# A helical minibinder against a CYTH domain-containing protein

A binder that covers a mixed surface must shield nonpolar atoms from water without stranding the charged groups beside them. The site on this CYTH domain-containing protein posed that problem: leucine, isoleucine and valine lay on its strands, with arginines and polar loops close by. The effects on binding were judged by computer, so all structures and outcomes here were calculated rather than measured.

Target sequence: MPSNVEIKARVSDPVLLAQRVAELSQSEGTIIRQRDTFFNCSQGRLKLRDFMNGSGQLIFYKRPDSDGPKLSQYSISPTSDPPSLQVVLADALGVKGQVQKVRQLFLIGQTRVHLDTVEGLGHYMELEVVMRPEQSVEEGQQIAVNLMQQLGVSEENLVTGAYMDLILKGPAPAVPL

Starting binder, 74 residues: QLSIDELVDELADIYYDYMETKDSKALYSRIKQLTKDNGRSELYADTMLALLQFIGQPGMEDYMEAEFRDVLNR

Structure prediction before any mutation:
Amino acid sequence: MPSNVEIKARVSDPVLLAQRVAELSQSEGTIIRQRDTFFNCSQGRLKLRDFMNGSGQLIFYKRPDSDGPKLSQYSISPTSDPPSLQVVLADALGVKGQVQKVRQLFLIGQTRVHLDTVEGLGHYMELEVVMRPEQSVEEGQQIAVNLMQQLGVSEENLVTGAYMDLILKGPAPAVPL
Amino acid sequence: QLSIDELVDELADIYYDYMETKDSKALYSRIKQLTKDNGRSELYADTMLALLQFIGQPGMEDYMEAEFRDVLNR
């Protein structure tokens, strides 16, 4: 079954990137606000995603092992009152951390482009190449690489891991990796 | 030709069938045929596939439906 080819990168010049994405997509994009609150949970990761519009989701998932199960092992319960649910869960479990971001969504052909401003981390982008059933992974990777080049996204800026993982490391130490 | 609302309904039905079957070939083939039957080029089929899968992601539906309708109005 075809899947998405996905990348995430740090963005040093978000204004330039937004201009390039808007030109390629012929679009201003769509703004989405998300505030994810992570609670202490012994069984896995529990988060409340608040869309800042009166709706949200309570999401539970387990971390995948290295070559283990895919992240599709999650449980989701929608809520129409995220602020009240956040208070209940914070009181009951305690808050591990919070990720708040503003995401601008664009479409370029078969690729979703996300421009993210993540509070406390800075600017990031994601590409999600939605593959046609006849396309190989290698074709999807080439589409992603071509878009990275057109957008001026360097491979050295690629990152792995979720934003919560990056935030929990705290302010980056001044040690080059 | 279908109205924008009717196209959205048809695309949603195609998406729900995909969620049950996980048959990506049927999903894409039905999107291609639907856009072609309504006077859209095959380029729009790729865009609809990318948008439709995102619309079906939990918690993103309201935001992406607005973008979906904007693309359909082009």

The binder met the site chiefly through its third helix, flanked by the second and fourth. Each round altered the running best, initially this starting design, and was compared with it.

Round 1. A50->R replaced a third-helix alanine that lay against the target's Q110 and V130 and hydrogen-bonded through its backbone to R112. Predicted affinity decreased, and the change was dropped. No reliable bound arrangement emerged. A long, positive side chain probably fitted poorly in a close-packed spot beside a target arginine.

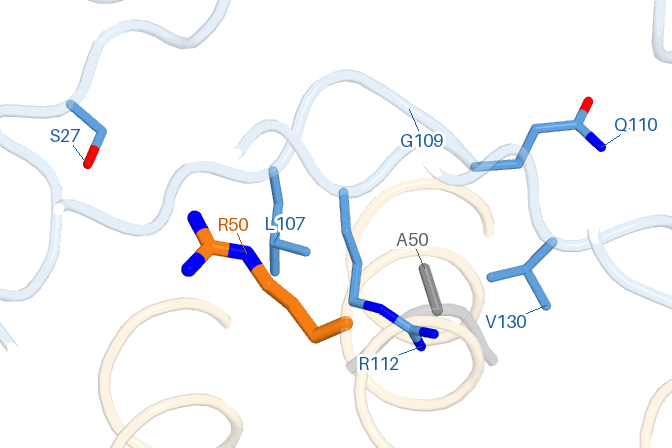
A50->R, overlaid on the earlier pose near target Q110, R112 and V130, with the old side chain gray, the new one orange and target residues blue. Here and below, any dashes link polar atoms that lie close in one sampled model; the text follows the consensus of the predictions, so the two can differ.

Round 2. F54->E exchanged the third-helix ring resting on the target's L105 and R112 for a carboxylate. This was predicted to diminish binding and was not kept. The variant's position on the target was uncertain. Although glutamate could in principle pair with arginine, it likely could not replace a broad nonpolar face against leucine.

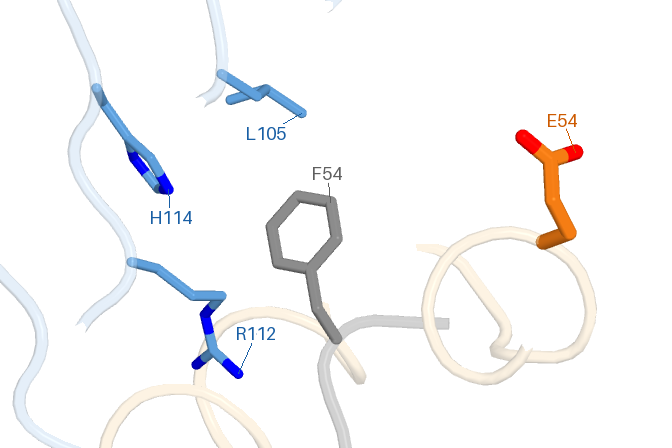
F54->E, overlaid on the earlier pose near target L105, R112 and H114.

Round 3. F54->E + Q57->D + Y63->D combined that glutamate with two aspartates. The binder's Q57, in the third helix, had no lasting contact, while Y63, in the fourth, lay on the target's I32. Predicted affinity fell, and the set was discarded. The model could not place it dependably. Trading rings for charges near nonpolar strand residues was plausibly costly, but F54->E had been unfavorable alone, so the aspartates' effects remained unknown.

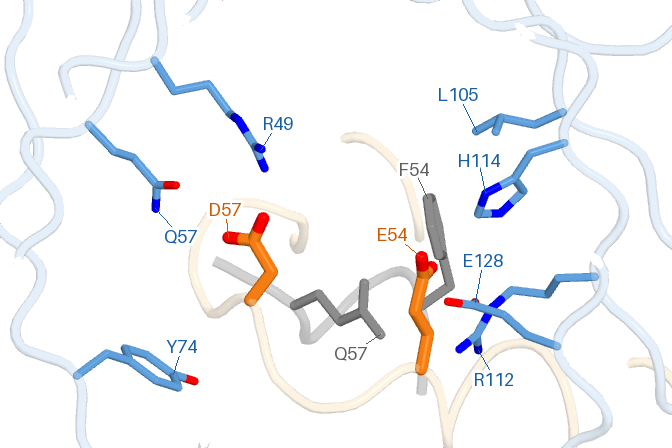
F54->E + Q57->D, overlaid on the earlier pose near target Q57, L105 and R112.

Round 4. D46->L altered a third-helix aspartate that touched the target's Q110 and formed a salt bridge with R132. The change was predicted to diminish binding, and the running best stood. No trustworthy complex was obtained. Leucine carries no charge and presumably left the arginine without its partner.

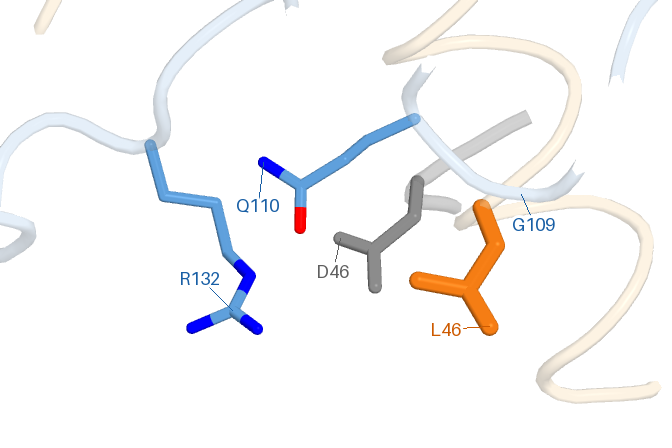
D46->L, overlaid on the earlier pose near target Q110 and R132.

Round 5. Y28->M + D62->E + E67->D involved both flanking helices. Y28 rested on the target's R132 and P133, D62 had no regular partner, and E67 hydrogen-bonded to the target's T30 while touching L107. Computed affinity decreased, so none was retained. The binding mode was unresolved. Loss of the ring or the shorter reach of aspartate could have been responsible, but the changes were not separated.

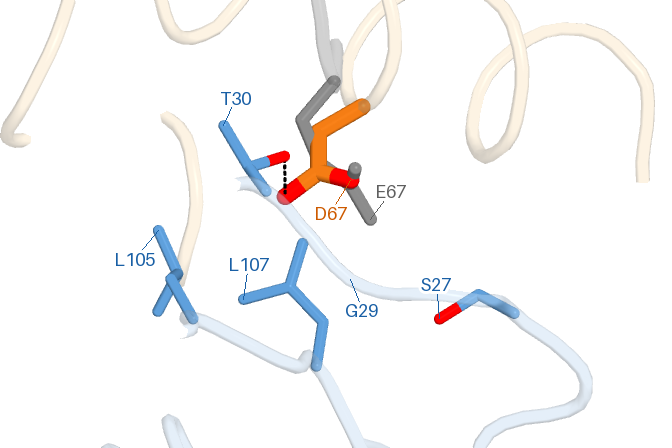
E67->D near target T30, L105 and L107.

Round 6. D46->V put a small, branched side chain in place of the aspartate paired with the target's R132. Predicted affinity went down, and aspartate stayed. The complex was again poorly defined. Valine suits helices less well than leucine, but the similar outcome of both suggested that the missing charge mattered most.

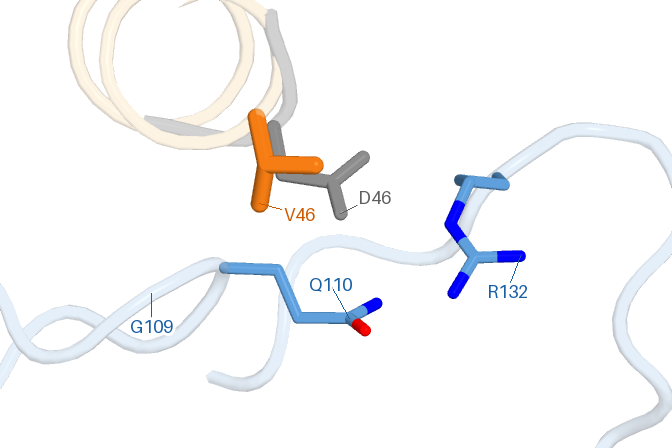
D46->V, overlaid on the earlier pose near target Q110 and R132.

Round 7. P58->S replaced a proline at the end of the third helix whose backbone hydrogen-bonded to the target's Q57. The change was predicted to boost binding and entered the running best. Serine itself only grazed the target's F51 and Q57. Elsewhere, binder T47 gained a hydrogen bond to the backbone of target G109, and binder F54 reached target I32 and H114. Releasing proline's backbone constraint may have let the helix settle differently.

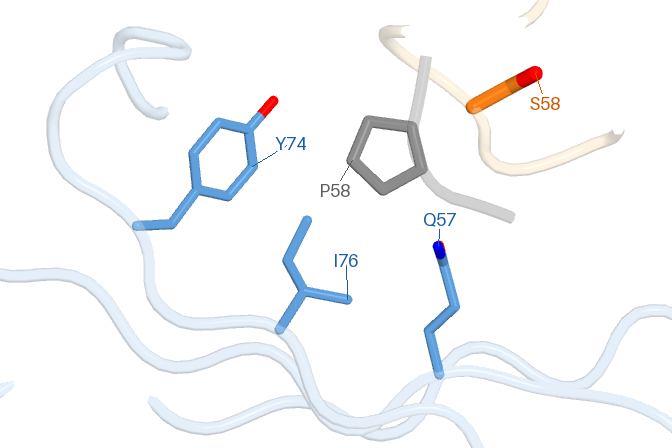
P58->S near target Q57, Y74 and I76.

Round 8. Y28->R + L43->Q + F54->V altered the tyrosine on the target's R132 and P133, a third-helix leucine that skimmed G109, and the phenylalanine now spanning I32, L105, R112 and H114. Predicted affinity decreased sharply, and all were rejected. No credible docking resulted. Arginine may have repelled the target's R132, and valine offered less covering surface, though neither effect was isolated.

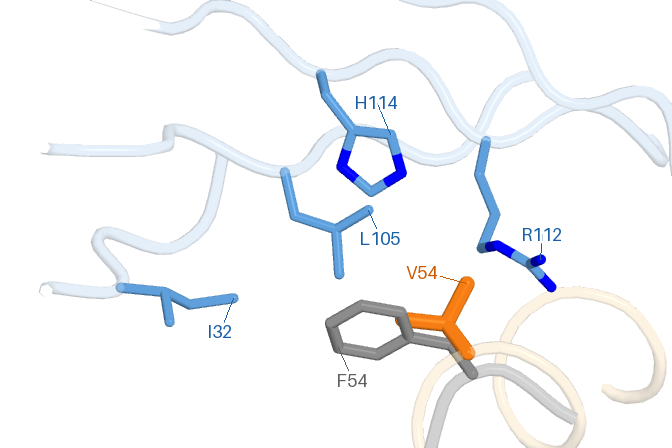
F54->V, overlaid on the earlier pose near target I32, L105, R112 and H114.

Round 9. S24->Y enlarged a second-helix serine that, in the running best, touched the target's M1. The model predicted greatly diminished binding, and serine was retained. With no dependable structure for the variant, the lone earlier contact did little to explain so large an effect.

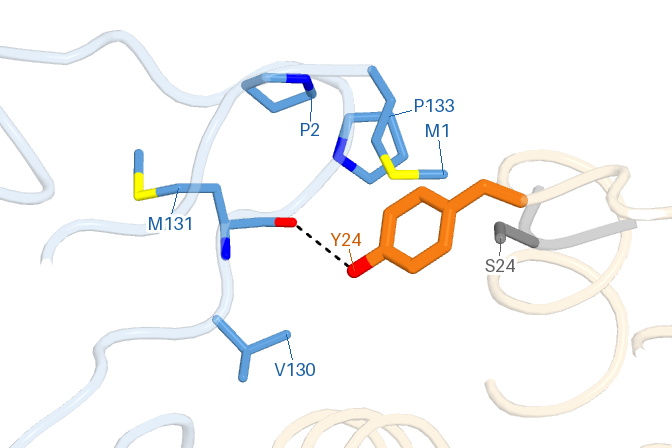
S24->Y near target M1, P2 and P133.

Round 10. Y18->F removed the hydroxyl from a first-helix tyrosine with no persistent target contact. Predicted affinity declined, and the change was set aside. The variant could not be positioned with confidence. Interface contacts gave no explanation; the hydroxyl may have served the binder's own fold.

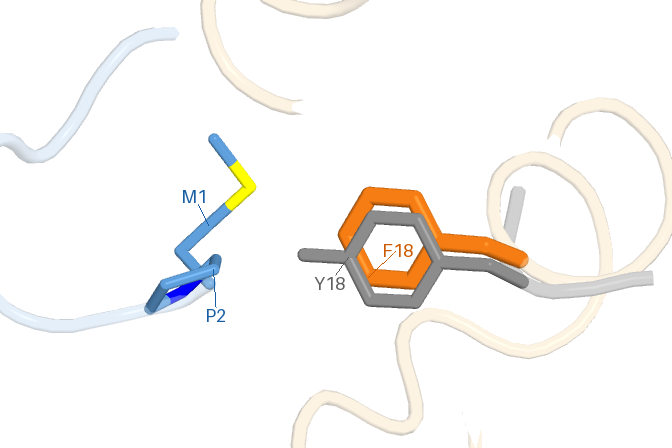
Y18->F near target M1 and P2.

Round 11. A26->E added a charge at a second-helix position that did not engage the target. Predicted affinity was essentially unchanged, and the running best kept alanine. Glutamate found no lasting partner either, probably because it lay away from the interface.

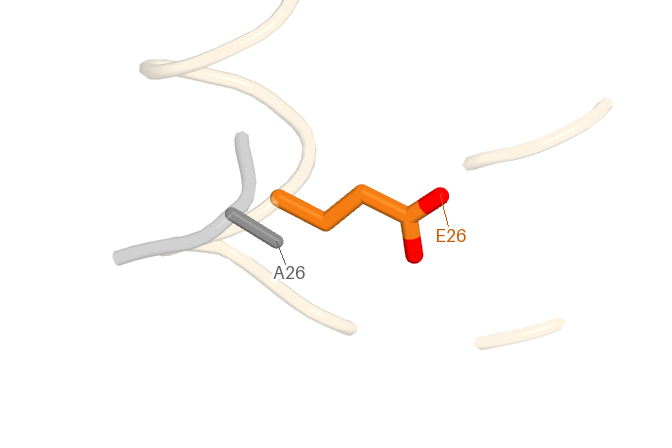
A26->E, with no target residue near enough to draw.

Round 12. Q53->I + F54->L + V71->G replaced the third-helix glutamine on the target's P2, the neighboring ring over the strands, and a fourth-helix valine that brushed L107. The set was predicted to diminish binding severely and was abandoned. Its placement was unreliable. Leucine lacks phenylalanine's flat face and glycine tends to destabilize helices, but the cost could not be assigned to any one change.

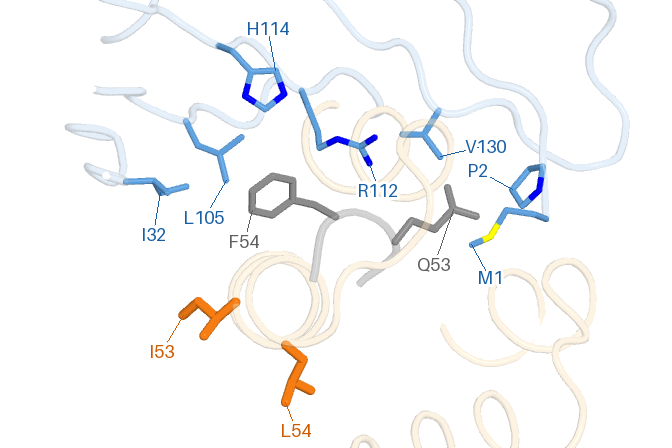
Q53->I + F54->L, overlaid on the earlier pose near target P2, I32, L105 and R112.

Round 13. L43->H + D46->W + Q53->W put aromatic rings along the third helix, where the old residues had skimmed the target's G109, paired with R132 and touched P2, respectively. A large decrease in predicted affinity followed, and none was kept. No well-defined complex formed in the model. Removing the salt bridge fitted rounds 4 and 6, and crowding may have added to the cost.

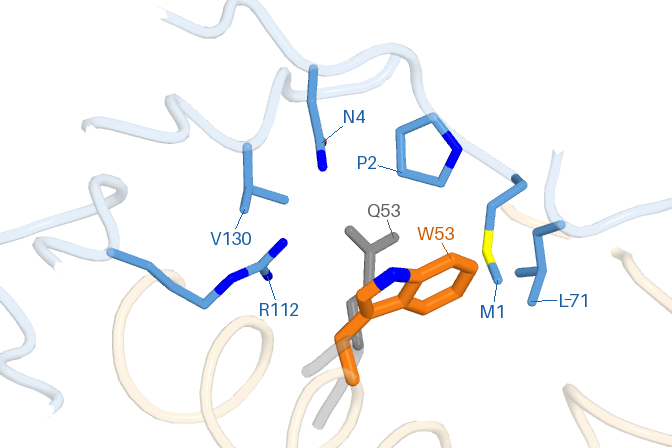
Q53->W, overlaid on the earlier pose near target P2, R112 and V130.

Round 14. L49->I + L51->V + R74->H changed the third-helix leucines on the target's V130 and L107, and the terminal arginine that hydrogen-bonded to the backbone of target S25 and L107. Predicted affinity dropped steeply, leaving the running best in place. The bound geometry was uncertain. Branching close to the backbone may have disturbed the helix, or histidine may have fallen short of the arginine's partners.

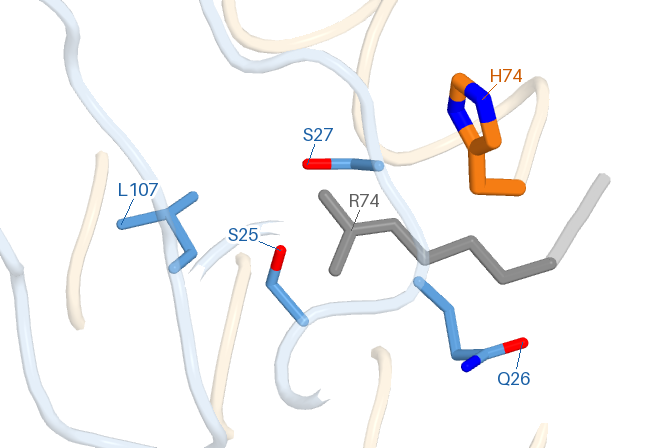
R74->H near target S25, Q26 and L107.

Round 15. S24->A took the hydroxyl from the serine beside the target's M1. This was predicted to diminish binding greatly and was not adopted. The model gave no secure pose. Since alanine and tyrosine both fared badly, bulk alone was an unlikely cause. Serine's hydroxyl may have supported the local helix structure, although the contacts did not show this.

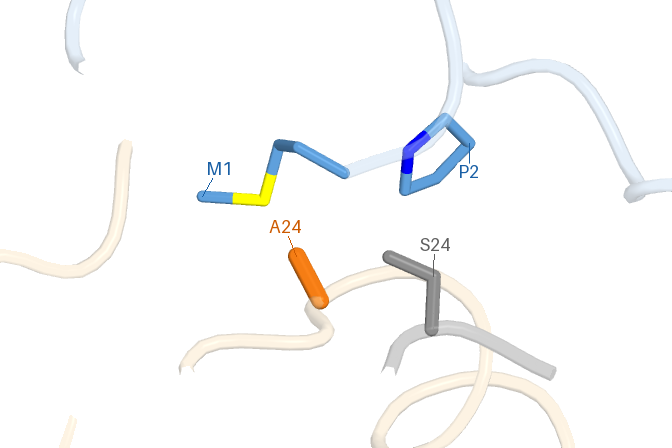
S24->A, overlaid on the earlier pose near target M1 and P2.

Round 16. L49->W enlarged the third-helix leucine that lay against the target's V130. Predicted affinity increased greatly, and tryptophan was carried forward. It spread across target V130, M131, R132 and P133, with hydrogen bonding to the backbone of V130 and M131. Binder Q53 also reached V130, and T47 exchanged its hydrogen bond to G109 for packing, while F54 lost target H114 and M60 lost target F51. The indole's broad face and NH donor, well matched to a loop with accessible backbone, apparently outweighed those losses.

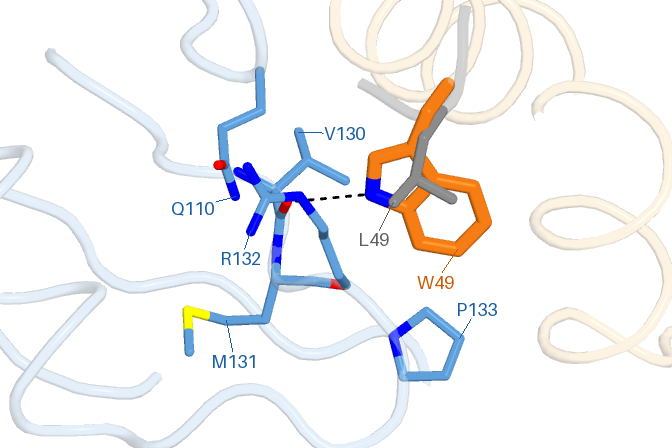
L49->W near target V130, M131, R132 and P133.

Round 17. K25->S + M60->L + N73->R altered a second-helix lysine on the target's P133, a loop methionine on I32, and a fourth-helix asparagine without a steady partner. Together they were predicted to boost binding, and all were kept. Serine scarcely met P133, leucine covered both I32 and F51 of the target, and arginine remained unengaged. Better nonpolar packing was a plausible reason, as was removing a positive charge near the target's R132, but no change was tested alone.

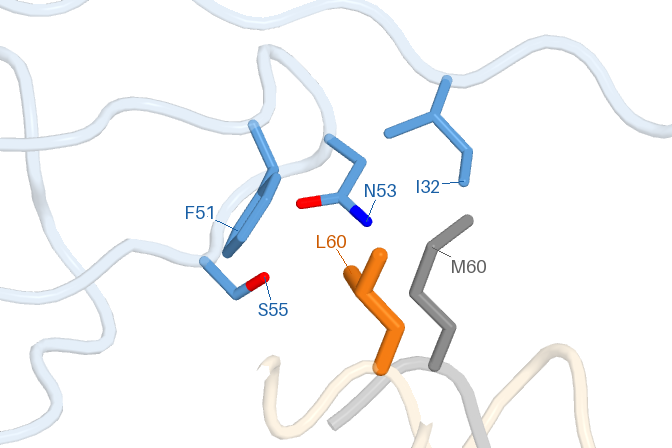
M60->L near target I32 and F51.

The best design overall carried K25->S + L49->W + P58->S + M60->L + N73->R. Its predicted affinity was far above that of the start, and its interface was modelled with confidence.

Final binder: QLSIDELVDELADIYYDYMETKDSSALYSRIKQLTKDNGRSELYADTMWALLQFIGQSGLEDYMEAEFRDVLRR

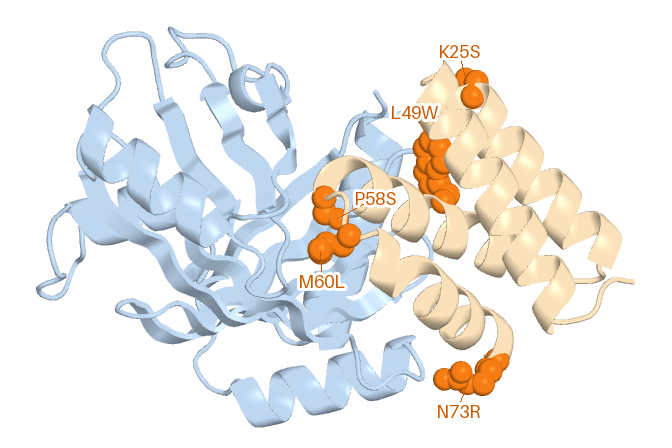
The final complex, with the target pale blue, the binder pale orange and side chains differing from the start as orange spheres.

For this target, the predictions favored an interface carried by the binder's third helix: tryptophan at 49 against the target's V130 to P133, phenylalanine at 54 over I32, L105 and R112, aspartate at 46 opposite R132, and a small residue at 50. Serine was preferred to proline at 58, where its backbone hydrogen-bonded to the target's Q57 in the final model. With less direct evidence, they favored leucines at 51 and 60 on the target's nonpolar patches, Y28 against its R132 and P133, and the long polar side chains of binder E67 and R74 at the rim. They disfavored charged residues at 50 or 54, nonpolar ones at 46, and the replacements tried for binder S24 and Y18, which mattered more than their contacts suggested.